Swapping residues in an antibody against an anti-sigma factor antagonist

The target is an anti-sigma factor antagonist: MKIKEKIVDHIAVLTLSGKMMGGPETTALHDHIKGLIQDGIKKVVIDLGEVKWMNSSGMGVLMACMTTLSNEGGKLVLARVSEKVNSLLIITQLIKVFETYETVDRAVAALKE

The starting antibody Fv, with its heavy chain (HC) and light chain (LC) each numbered sequentially: VH: QVQLQESGPGLVKPSETLSLTCTVSGFLDEDYEYHWVRQAPGKGLEWLGVILVEGFARYNTPFTSRLTISVDTSKNQFSLKLSSVTAADTAVYYCARADLQAFDHWGQGTLVTVSS VL: EIVLTQSPDFQSVTPKEKVTITCRASQSVNNRLHWYQQKPDQSPKLLIKHASTLLSGIPSRFSGSGSGTDFTLTINSLEAEDAATYYCQQDLLVPLTFGQGTKLEIK

Predicted structure:
Amino acid sequence: MKIKEKIVDHIAVLTLSGKMMGGPETTALHDHIKGLIQDGIKKVVIDLGEVKWMNSSGMGVLMACMTTLSNEGGKLVLARVSEKVNSLLIITQLIKVFETYETVDRAVAALKE
Amino acid sequence: QVQLQESGPGLVKPSETLSLTCTVSGFLDEDYEYHWVRQAPGKGLEWLGVILVEGFARYNTPFTSRLTISVDTSKNQFSLKLSSVTAADTAVYYCARADLQAFDHWGQGTLVTVSS
Amino acid sequence: EIVLTQSPDFQSVTPKEKVTITCRASQSVNNRLHWYQQKPDQSPKLLIKHASTLLSGIPSRFSGSGSGTDFTLTINSLEAEDAATYYCQQDLLVPLTFGQGTKLEIK
Repeated sequence: MKIKEKIVDHIAVLTLSGKMMGGPETTALHDHIKGLIQDGIKKVVIDLGEVKWMNSSGMGVLMACMTTLSNEGGKLVLARVSEKVNSLLIITQLIKVFETYETVDRAVAALKE
Repeated sequence: QVQLQESGPGLVKPSETLSLTCTVSGFLDEDYEYHWVRQAPGKGLEWLGVILVEGFARYNTPFTSRLTISVDTSKNQFSLKLSSVTAADTAVYYCARADLQAFDHWGQGTLVTVSS
Repeated sequence: EIVLTQSPDFQSVTPKEKVTITCRASQSVNNRLHWYQQKPDQSPKLLIKHASTLLSGIPSRFSGSGSGTDFTLTINSLEAEDAATYYCQQDLLVPLTFGQGTKLEIK
């Protein structure tokens, strides 16, 4: 899994690519979020449009990132969720927990409020 | 074409555990979900639960205390155990593979009768 | 839990006629509705996924429509081999649920 970062109006857009399966790559994302918070960035879009596969451990990472941001008064939303990832969100009952948007632009707009 | 085949005892005594195995041709594919569905004689389809290849499982609400679904990737199998069975658990049991939670491949089904 | 109610429960039909079967969801399922055919003593067979997408190898006389709460399976020119029970299924929320079934028989 690789992470590309773009900052738009104090909102971090993290574009993930590859497989999100847990393990060291899981730690890397969560550490990245902590670094953003330390830099004063507390609004994050996770762009999943290039994620090929995700398991329940990967979902756990997204939950951990969301919780960490929420505890600091910030917010995490998802953008470009594939049909495969959406199916996993349904099965794990996390579809109700995350705010999801069809495009990165809509996700960024929602966080500007 | 993927093939799914249920196996296990066709007769189970009341209060005992119903145990079935589904063997999947080739390999258990991480891109798909593996499910159990049953059909009581003359009745409709009832979803029992799902397992992911990594081992995460989720069950239909009435079965959460009695049902366990497990996976063995080394044998290309996933299994069902239903404890404390009664006559109401008499049904044809299907294993199925889902693409985006649509069941595109089904086993042939196996009848399990719960009787003394 | 999302309840799916099919109509009719049973229909006796004549070959070559148009047949419609409806499925109503207790709440919106968007397009996350699938249709299955089950012939006697056989496993269910997926016909249509996501309301309207016909699976490869399924005859073009089958079609699906609808979104939200109201869905229809249509057989434009019924063949004798279409005598079966038809089920809708939703996957917007777990537990995954099926309609009660619609049995078609040939007159």

All structures and all gains or losses in binding here are computed, and none has been checked by experiment.

Round 1 tries LC R32Q, and predicted affinity falls. The arginine, in CDR-L1, forms a salt bridge with target E83 and rests against target I90. Glutamine is shorter and uncharged, so it cannot make that bridge. This may explain the drop, but the variant cannot be placed reliably on the target, so its contacts are unknown. The starting design remains the incumbent, the best so far.

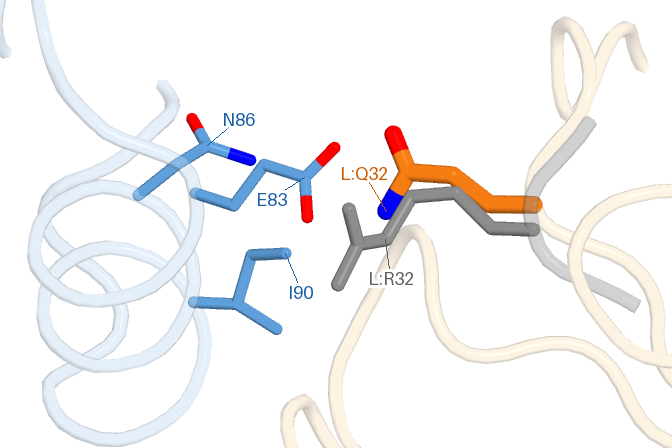
LC R32Q beside target E83, N86 and I90, with the old side chain in gray, the new one in orange and target residues in blue. The close-ups each come from a single predicted structure, whose polar contacts are dashed; the text counts only contacts that most of the models share.

In round 2, LC L92M leaves predicted affinity about where it was. Leucine and methionine at this CDR-L3 position both only graze target I90, so there is probably little to gain from trading one hydrophobic side chain for the other. A few packing contacts shift elsewhere, with no clear net effect, and the swap is not kept.

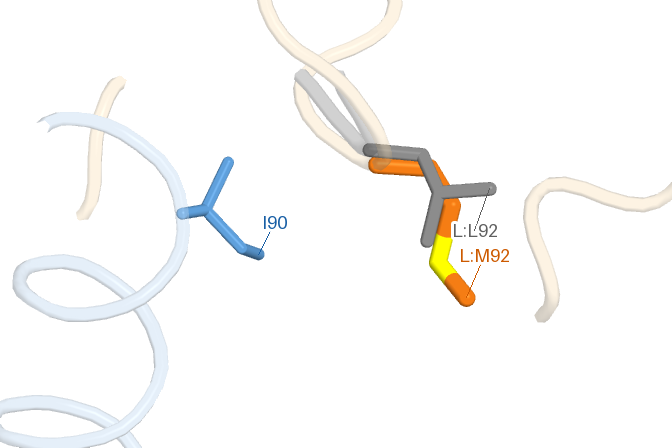
LC L92M beside target I90.

Round 3 combines HC D31M with LC R32E/D91W/V94H, and the modelled interaction gets weaker. In the incumbent, the backbone of HC D31 hydrogen bonds to target K84, LC D91 brushes target I90, and LC V94 lies against target I90 and Q93. The variant has no dependable pose. Replacing the arginine beside target E83 with a negative charge could turn attraction into repulsion, though any of the four swaps may contribute.

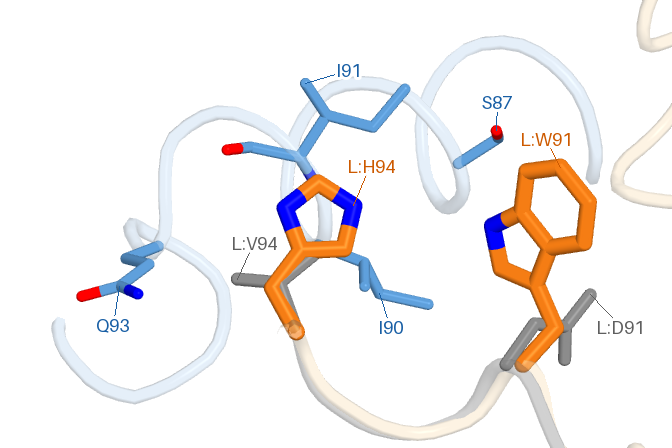
LC D91W/V94H laid onto the earlier design's pose, with target S87, I90, I91 and Q93.

LC R32Y, in round 4, is disfavored by the calculation. A tyrosine ring could in principle cover target I90, but it has no positive charge to offer target E83. Again the binding geometry is uncertain. Together with round 1, this suggests that neither a neutral amide nor aromatic bulk makes up for the arginine in the starting design.

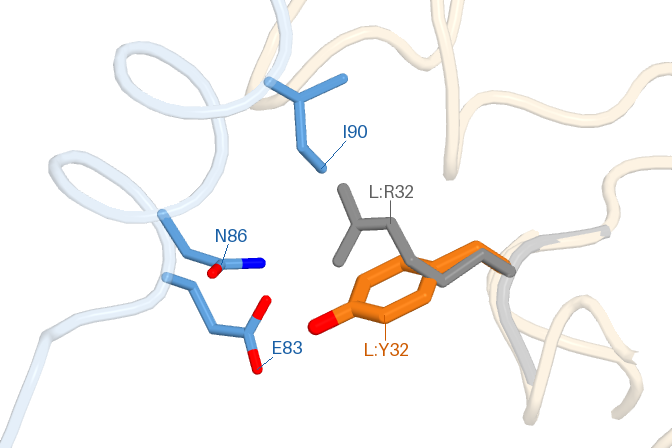
LC R32Y laid onto the earlier design's pose, with target E83, N86 and I90.

Round 5 brings HC R58N in CDR-H2, and predicted affinity rises. Arginine hydrogen bonds to the backbone of target I91 and leans on target Q93. Asparagine keeps the hydrogen bond and gives up the packing, while HC Q101 loses its contact with target I90. The contacts alone do not explain a gain; perhaps a shorter side chain pays less in lost flexibility to make the same bond. This variant becomes the incumbent.

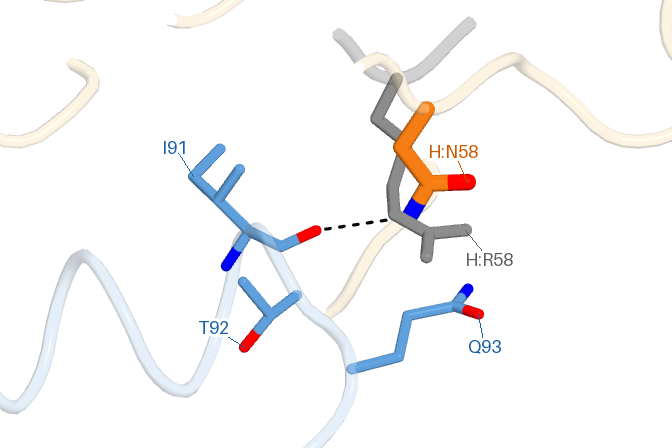
HC R58N beside target I91, T92 and Q93.

With HC E33D in round 6, the modelled interaction is essentially unchanged. The CDR-H1 glutamate hydrogen bonds to target S87 and packs against target I91, whereas aspartate, one carbon shorter, hardly reaches either. Meanwhile HC L52 meets target I91 and HC Q101 regains target I90. Either that packing compensates or the glutamate's contacts are worth little. The incumbent keeps HC E33.

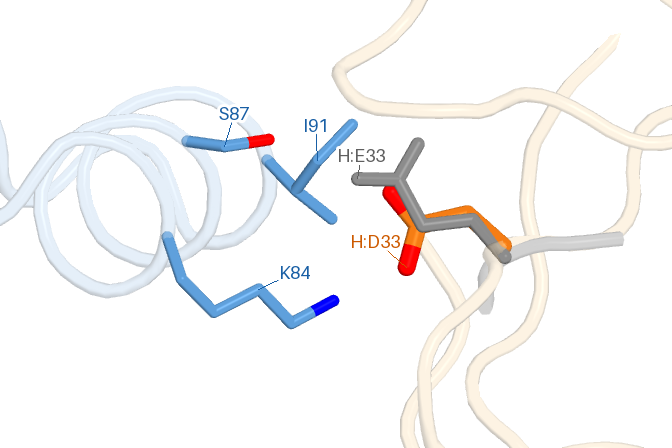
HC E33D with target K84, S87 and I91.

Round 7 makes HC E54D together with LC N31S/L92Q/V94L, and the modelled interaction gets much stronger. HC D54 preserves the glutamate's hydrogen bonds to the side chain and backbone of target S56. LC L94 covers target I90, I91 and Q93, where valine met only I90 and Q93, and HC L52 also settles against target I91. LC position 31 has no lasting contact before or after, and LC Q92 only skims target I90 and I95.

Fuller burial of target I91 is a plausible reason for the gain, as is a shorter link to target S56, but no swap is tested alone. All four pass into the new incumbent.

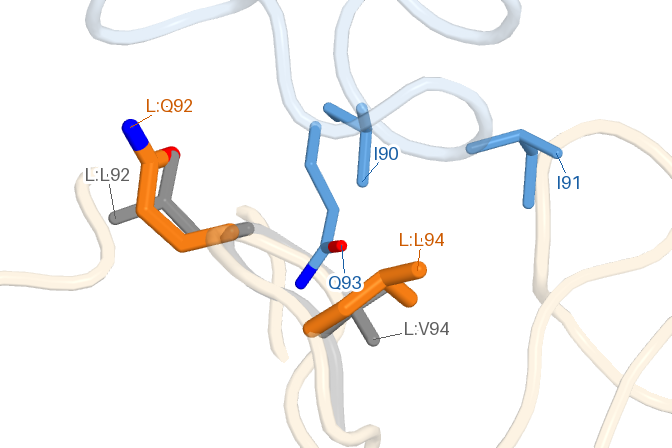
LC L92Q/V94L with target I90, I91 and Q93.

In round 8, HC F56V makes predicted affinity fall steeply. The phenylalanine ring in CDR-H2 spans target S56, I91 and T92, while valine scarcely reaches S56 and T92 and leaves I91 altogether. Other contacts rearrange, including loss of the bond from HC E33 to target S87. Hydrophobic character alone seems insufficient here: the side chain probably needs enough size to cover the patch. The phenylalanine stays.

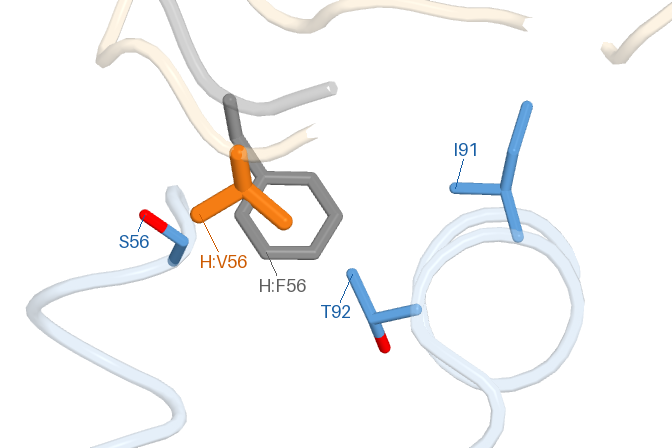
HC F56V beside target S56, I91 and T92.

Round 9 tests HC D31G/N58K/L100F with LC L94V, a set strongly disfavored by the calculation. HC G31 loses the backbone hydrogen bond to target K84. HC N58, which in this incumbent bonds to both target Q93 and the backbone of target I91, gives way to a lysine that engages only Q93. HC F100 and LC V94 keep their predecessors' partners, but HC L52 comes off target I91 and LC L93 off target K96. The lost hydrogen bonds and looser packing may both matter, and their shares cannot be separated.

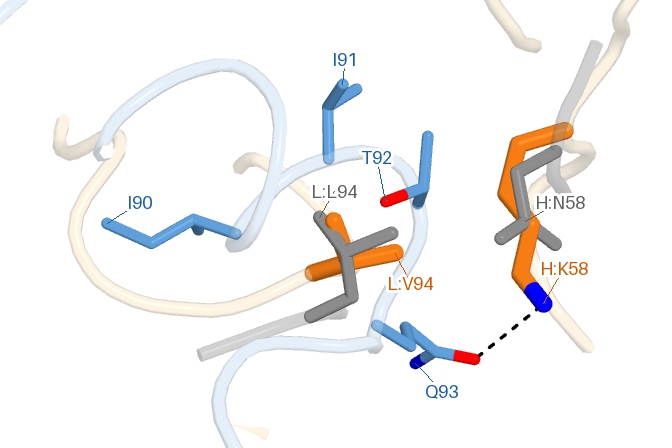
HC N58K and LC L94V with target I90, I91, T92 and Q93.

Round 10 pairs HC N58H/L100D with LC R32H/Q92F, and the modelled interaction gets far weaker. No trustworthy pose emerges, so only the old contacts offer clues. HC L100 in CDR-H3 lies along target E83 and K84, where aspartate would remove nonpolar surface and bring a negative charge near E83. The hydrogen bonds of HC N58 are also at risk, as is the packing of LC R32 against target I90.

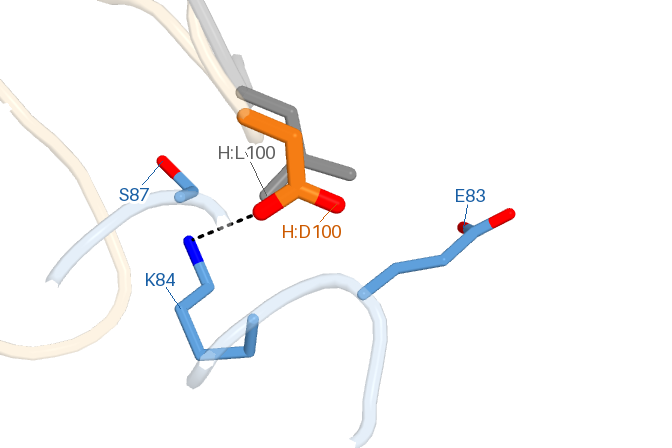
HC L100D with target E83, K84 and S87.

HC N58R restores the starting residue in round 11, and predicted affinity falls. Arginine keeps the hydrogen bond to target Q93 and adds packing there, but its backbone partner is target T92 instead of I91. Asparagine has now come out ahead in two backgrounds, despite making less contact. Since arginine did reach the I91 backbone in the starting design, its length, flexibility or charge is a likelier common cause than that one bond.

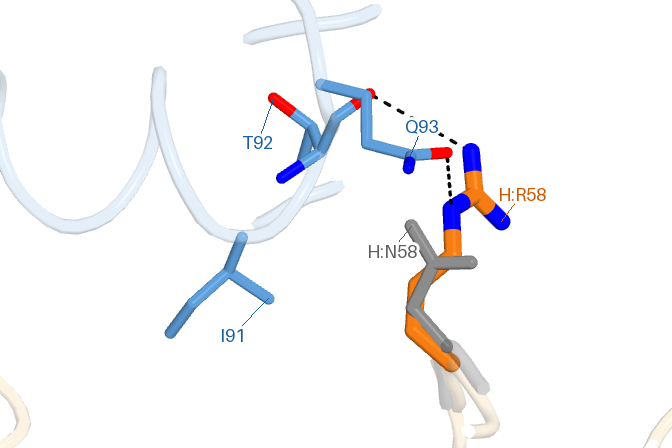
HC N58R beside target I91, T92 and Q93.

In round 12, the calculation disfavors HC Y32F/V50Y/L100G with LC L94V. HC position 32 stays peripheral, and HC Y50 adds a hydrogen bond to the backbone of target I91. Against that, HC G100 has no side chain to lay along target E83 and K84, and LC V94 loses target I90. HC E33 and L52 also withdraw from target I91. The lost packing may outweigh the new contacts, though no single swap can be blamed.

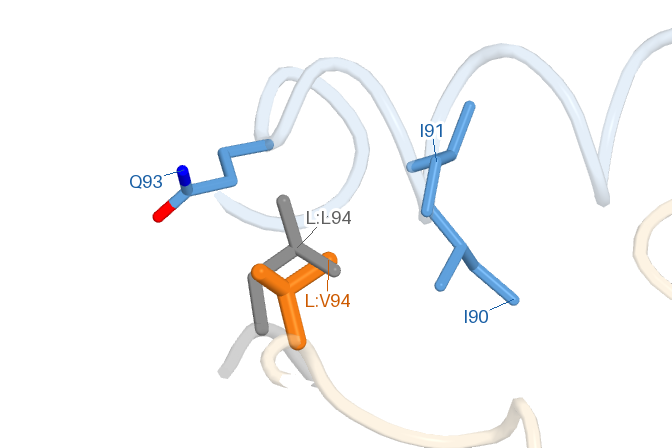
LC L94V with target I90, I91 and Q93.

Round 13 tries HC Q101V, and the modelled interaction weakens. This CDR-H3 glutamine hydrogen bonds to target S87 while packing against S87 and I91. Valine retains the packing but has no polar group for the bond. HC E33 also lets go of target S87, and LC L94 of target I90. New contacts, including one from LC R32 to the same serine, apparently do not make up the difference. The round 7 design is still the incumbent.

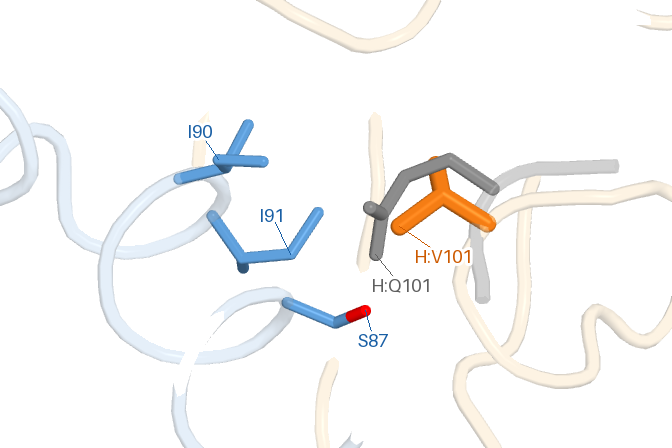
HC Q101V beside target S87, I90 and I91.

With LC D91G in round 14, predicted affinity rises sharply. Neither aspartate nor glycine at this CDR-L3 position does more than brush target I90, so the effect looks indirect. The changes appear in CDR-H3, where HC D99 recovers a salt bridge with target K84 and HC Q101 again packs against target I90, both contacts seen in the starting design. Removing a charged side chain may give that neighboring loop room to settle, or spare the cost of shielding a carboxylate from water. The glycine is carried forward.

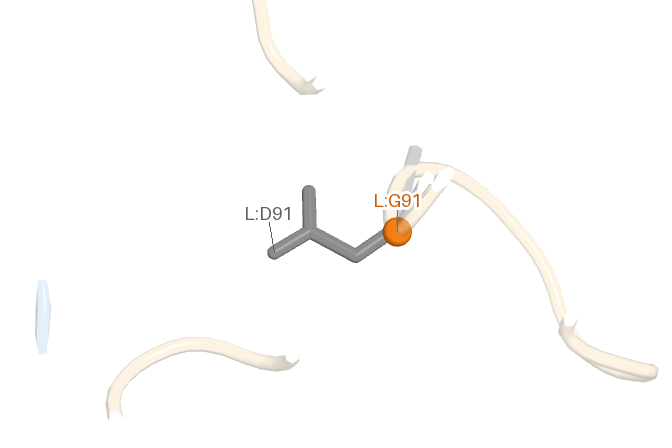
LC D91G, with no target residue near enough to be drawn.

Round 15 introduces HC Q101M, and predicted affinity falls. Methionine is similar in length to glutamine and contacts the same target residues, S87, I90 and I91. The hydrogen bond to S87 disappears, however, as does the one from HC E33. Two differently shaped nonpolar side chains have now lost to glutamine, which points to its amide as the useful feature.

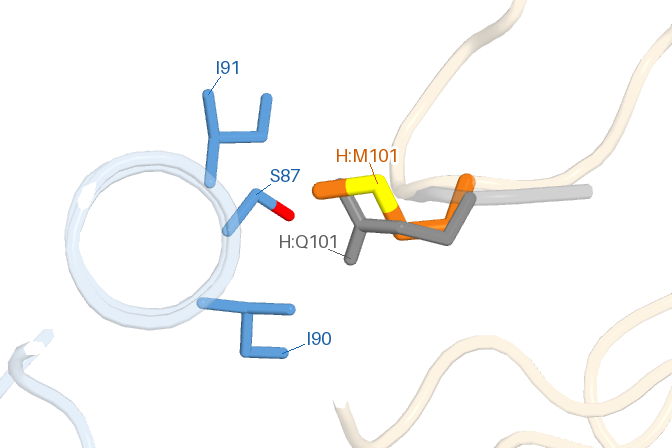
HC Q101M beside target S87, I90 and I91.

LC L93D, in round 16, weakens the modelled interaction. Leucine in CDR-L3 rests against target K96, and aspartate replaces that contact with a salt bridge, while HC Q101 slips off target I90. A charge pair can look like an upgrade, but both partners must shed water to form it, and lysine's long carbon chain is a useful packing surface in itself. That trade may be unfavorable here, and the leucine stays.

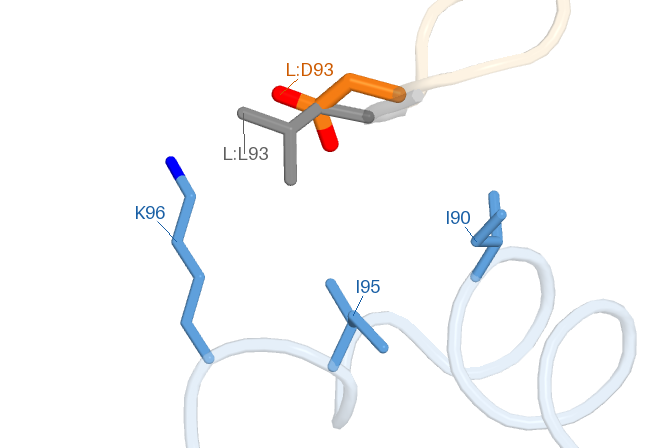
LC L93D with target I90, I95 and K96.

Round 17 makes HC E30D/F56L/D99S/L100S, which the calculation disfavors. HC D30 still lies against target W53. HC L56 holds target S56 and T92 but misses I91, and HC S99 loses the salt bridge to target K84. HC S100 exchanges packing along target E83 and K84 for a hydrogen bond to E83. The result fits the earlier sign that HC position 56 needs a large side chain, although the swaps at HC 99 and 100 could equally be responsible.

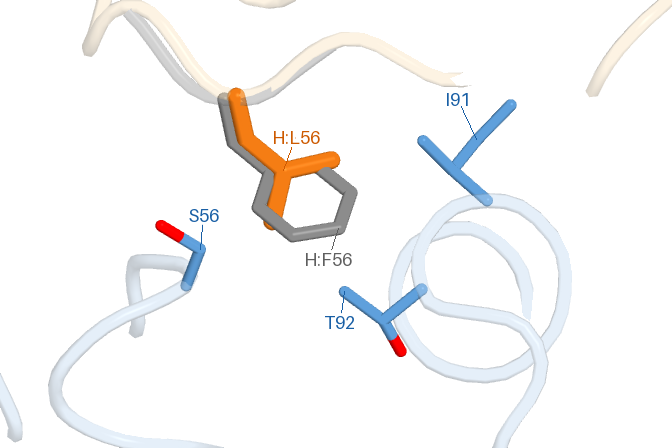
HC F56L beside target S56, I91 and T92.

The best design overall is the incumbent from round 14. It carries HC E54D/R58N and LC N31S/D91G/L92Q/V94L, and its predicted affinity is far above that of the start.

Its sequence is: VH: QVQLQESGPGLVKPSETLSLTCTVSGFLDEDYEYHWVRQAPGKGLEWLGVILVDGFANYNTPFTSRLTISVDTSKNQFSLKLSSVTAADTAVYYCARADLQAFDHWGQGTLVTVSS VL: EIVLTQSPDFQSVTPKEKVTITCRASQSVNSRLHWYQQKPDQSPKLLIKHASTLLSGIPSRFSGSGSGTDFTLTINSLEAEDAATYYCQQGQLLPLTFGQGTKLEIK

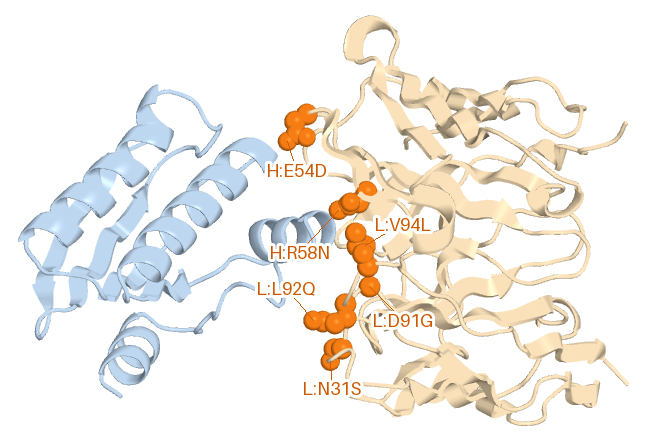
The whole final complex, with the target in pale blue, the binder in pale orange and side chains that differ from the start as orange spheres.

The predictions favor a binder that closely surrounds the target's helical I90 and I91. HC V50, L52 and F56 gather around I91, LC R32 meets I90, and HC Q101 and LC L94 touch both. The clearest packing preference is for a large ring at HC 56. Leucine at LC 94, and at HC 100 along target E83 and K84, fits the same picture, though those positions change only alongside others. At the edges, HC E30 covers target W53, and leucine at LC 93 suits target K96 better than aspartate does.

Around that core, the calculation favors well-placed polar groups: glutamine at HC 101 for target S87, and a compact asparagine at HC 58 for the backbone of target I91. The best design also uses HC D54 to hold target S56, and HC D99 and the backbone of HC D31 to hold target K84. Arginine is preferred at LC 32, although its salt bridge to target E83 is absent from the final model. Glycine is strongly favored over aspartate at LC 91, while conservative swaps at HC 33 and LC 92 make little difference.

The changes to avoid, by these predictions, are shrinking HC F56, making HC Q101 nonpolar, putting arginine back at HC 58, replacing LC R32, and trading existing packing for a salt bridge simply because an opposite charge is nearby.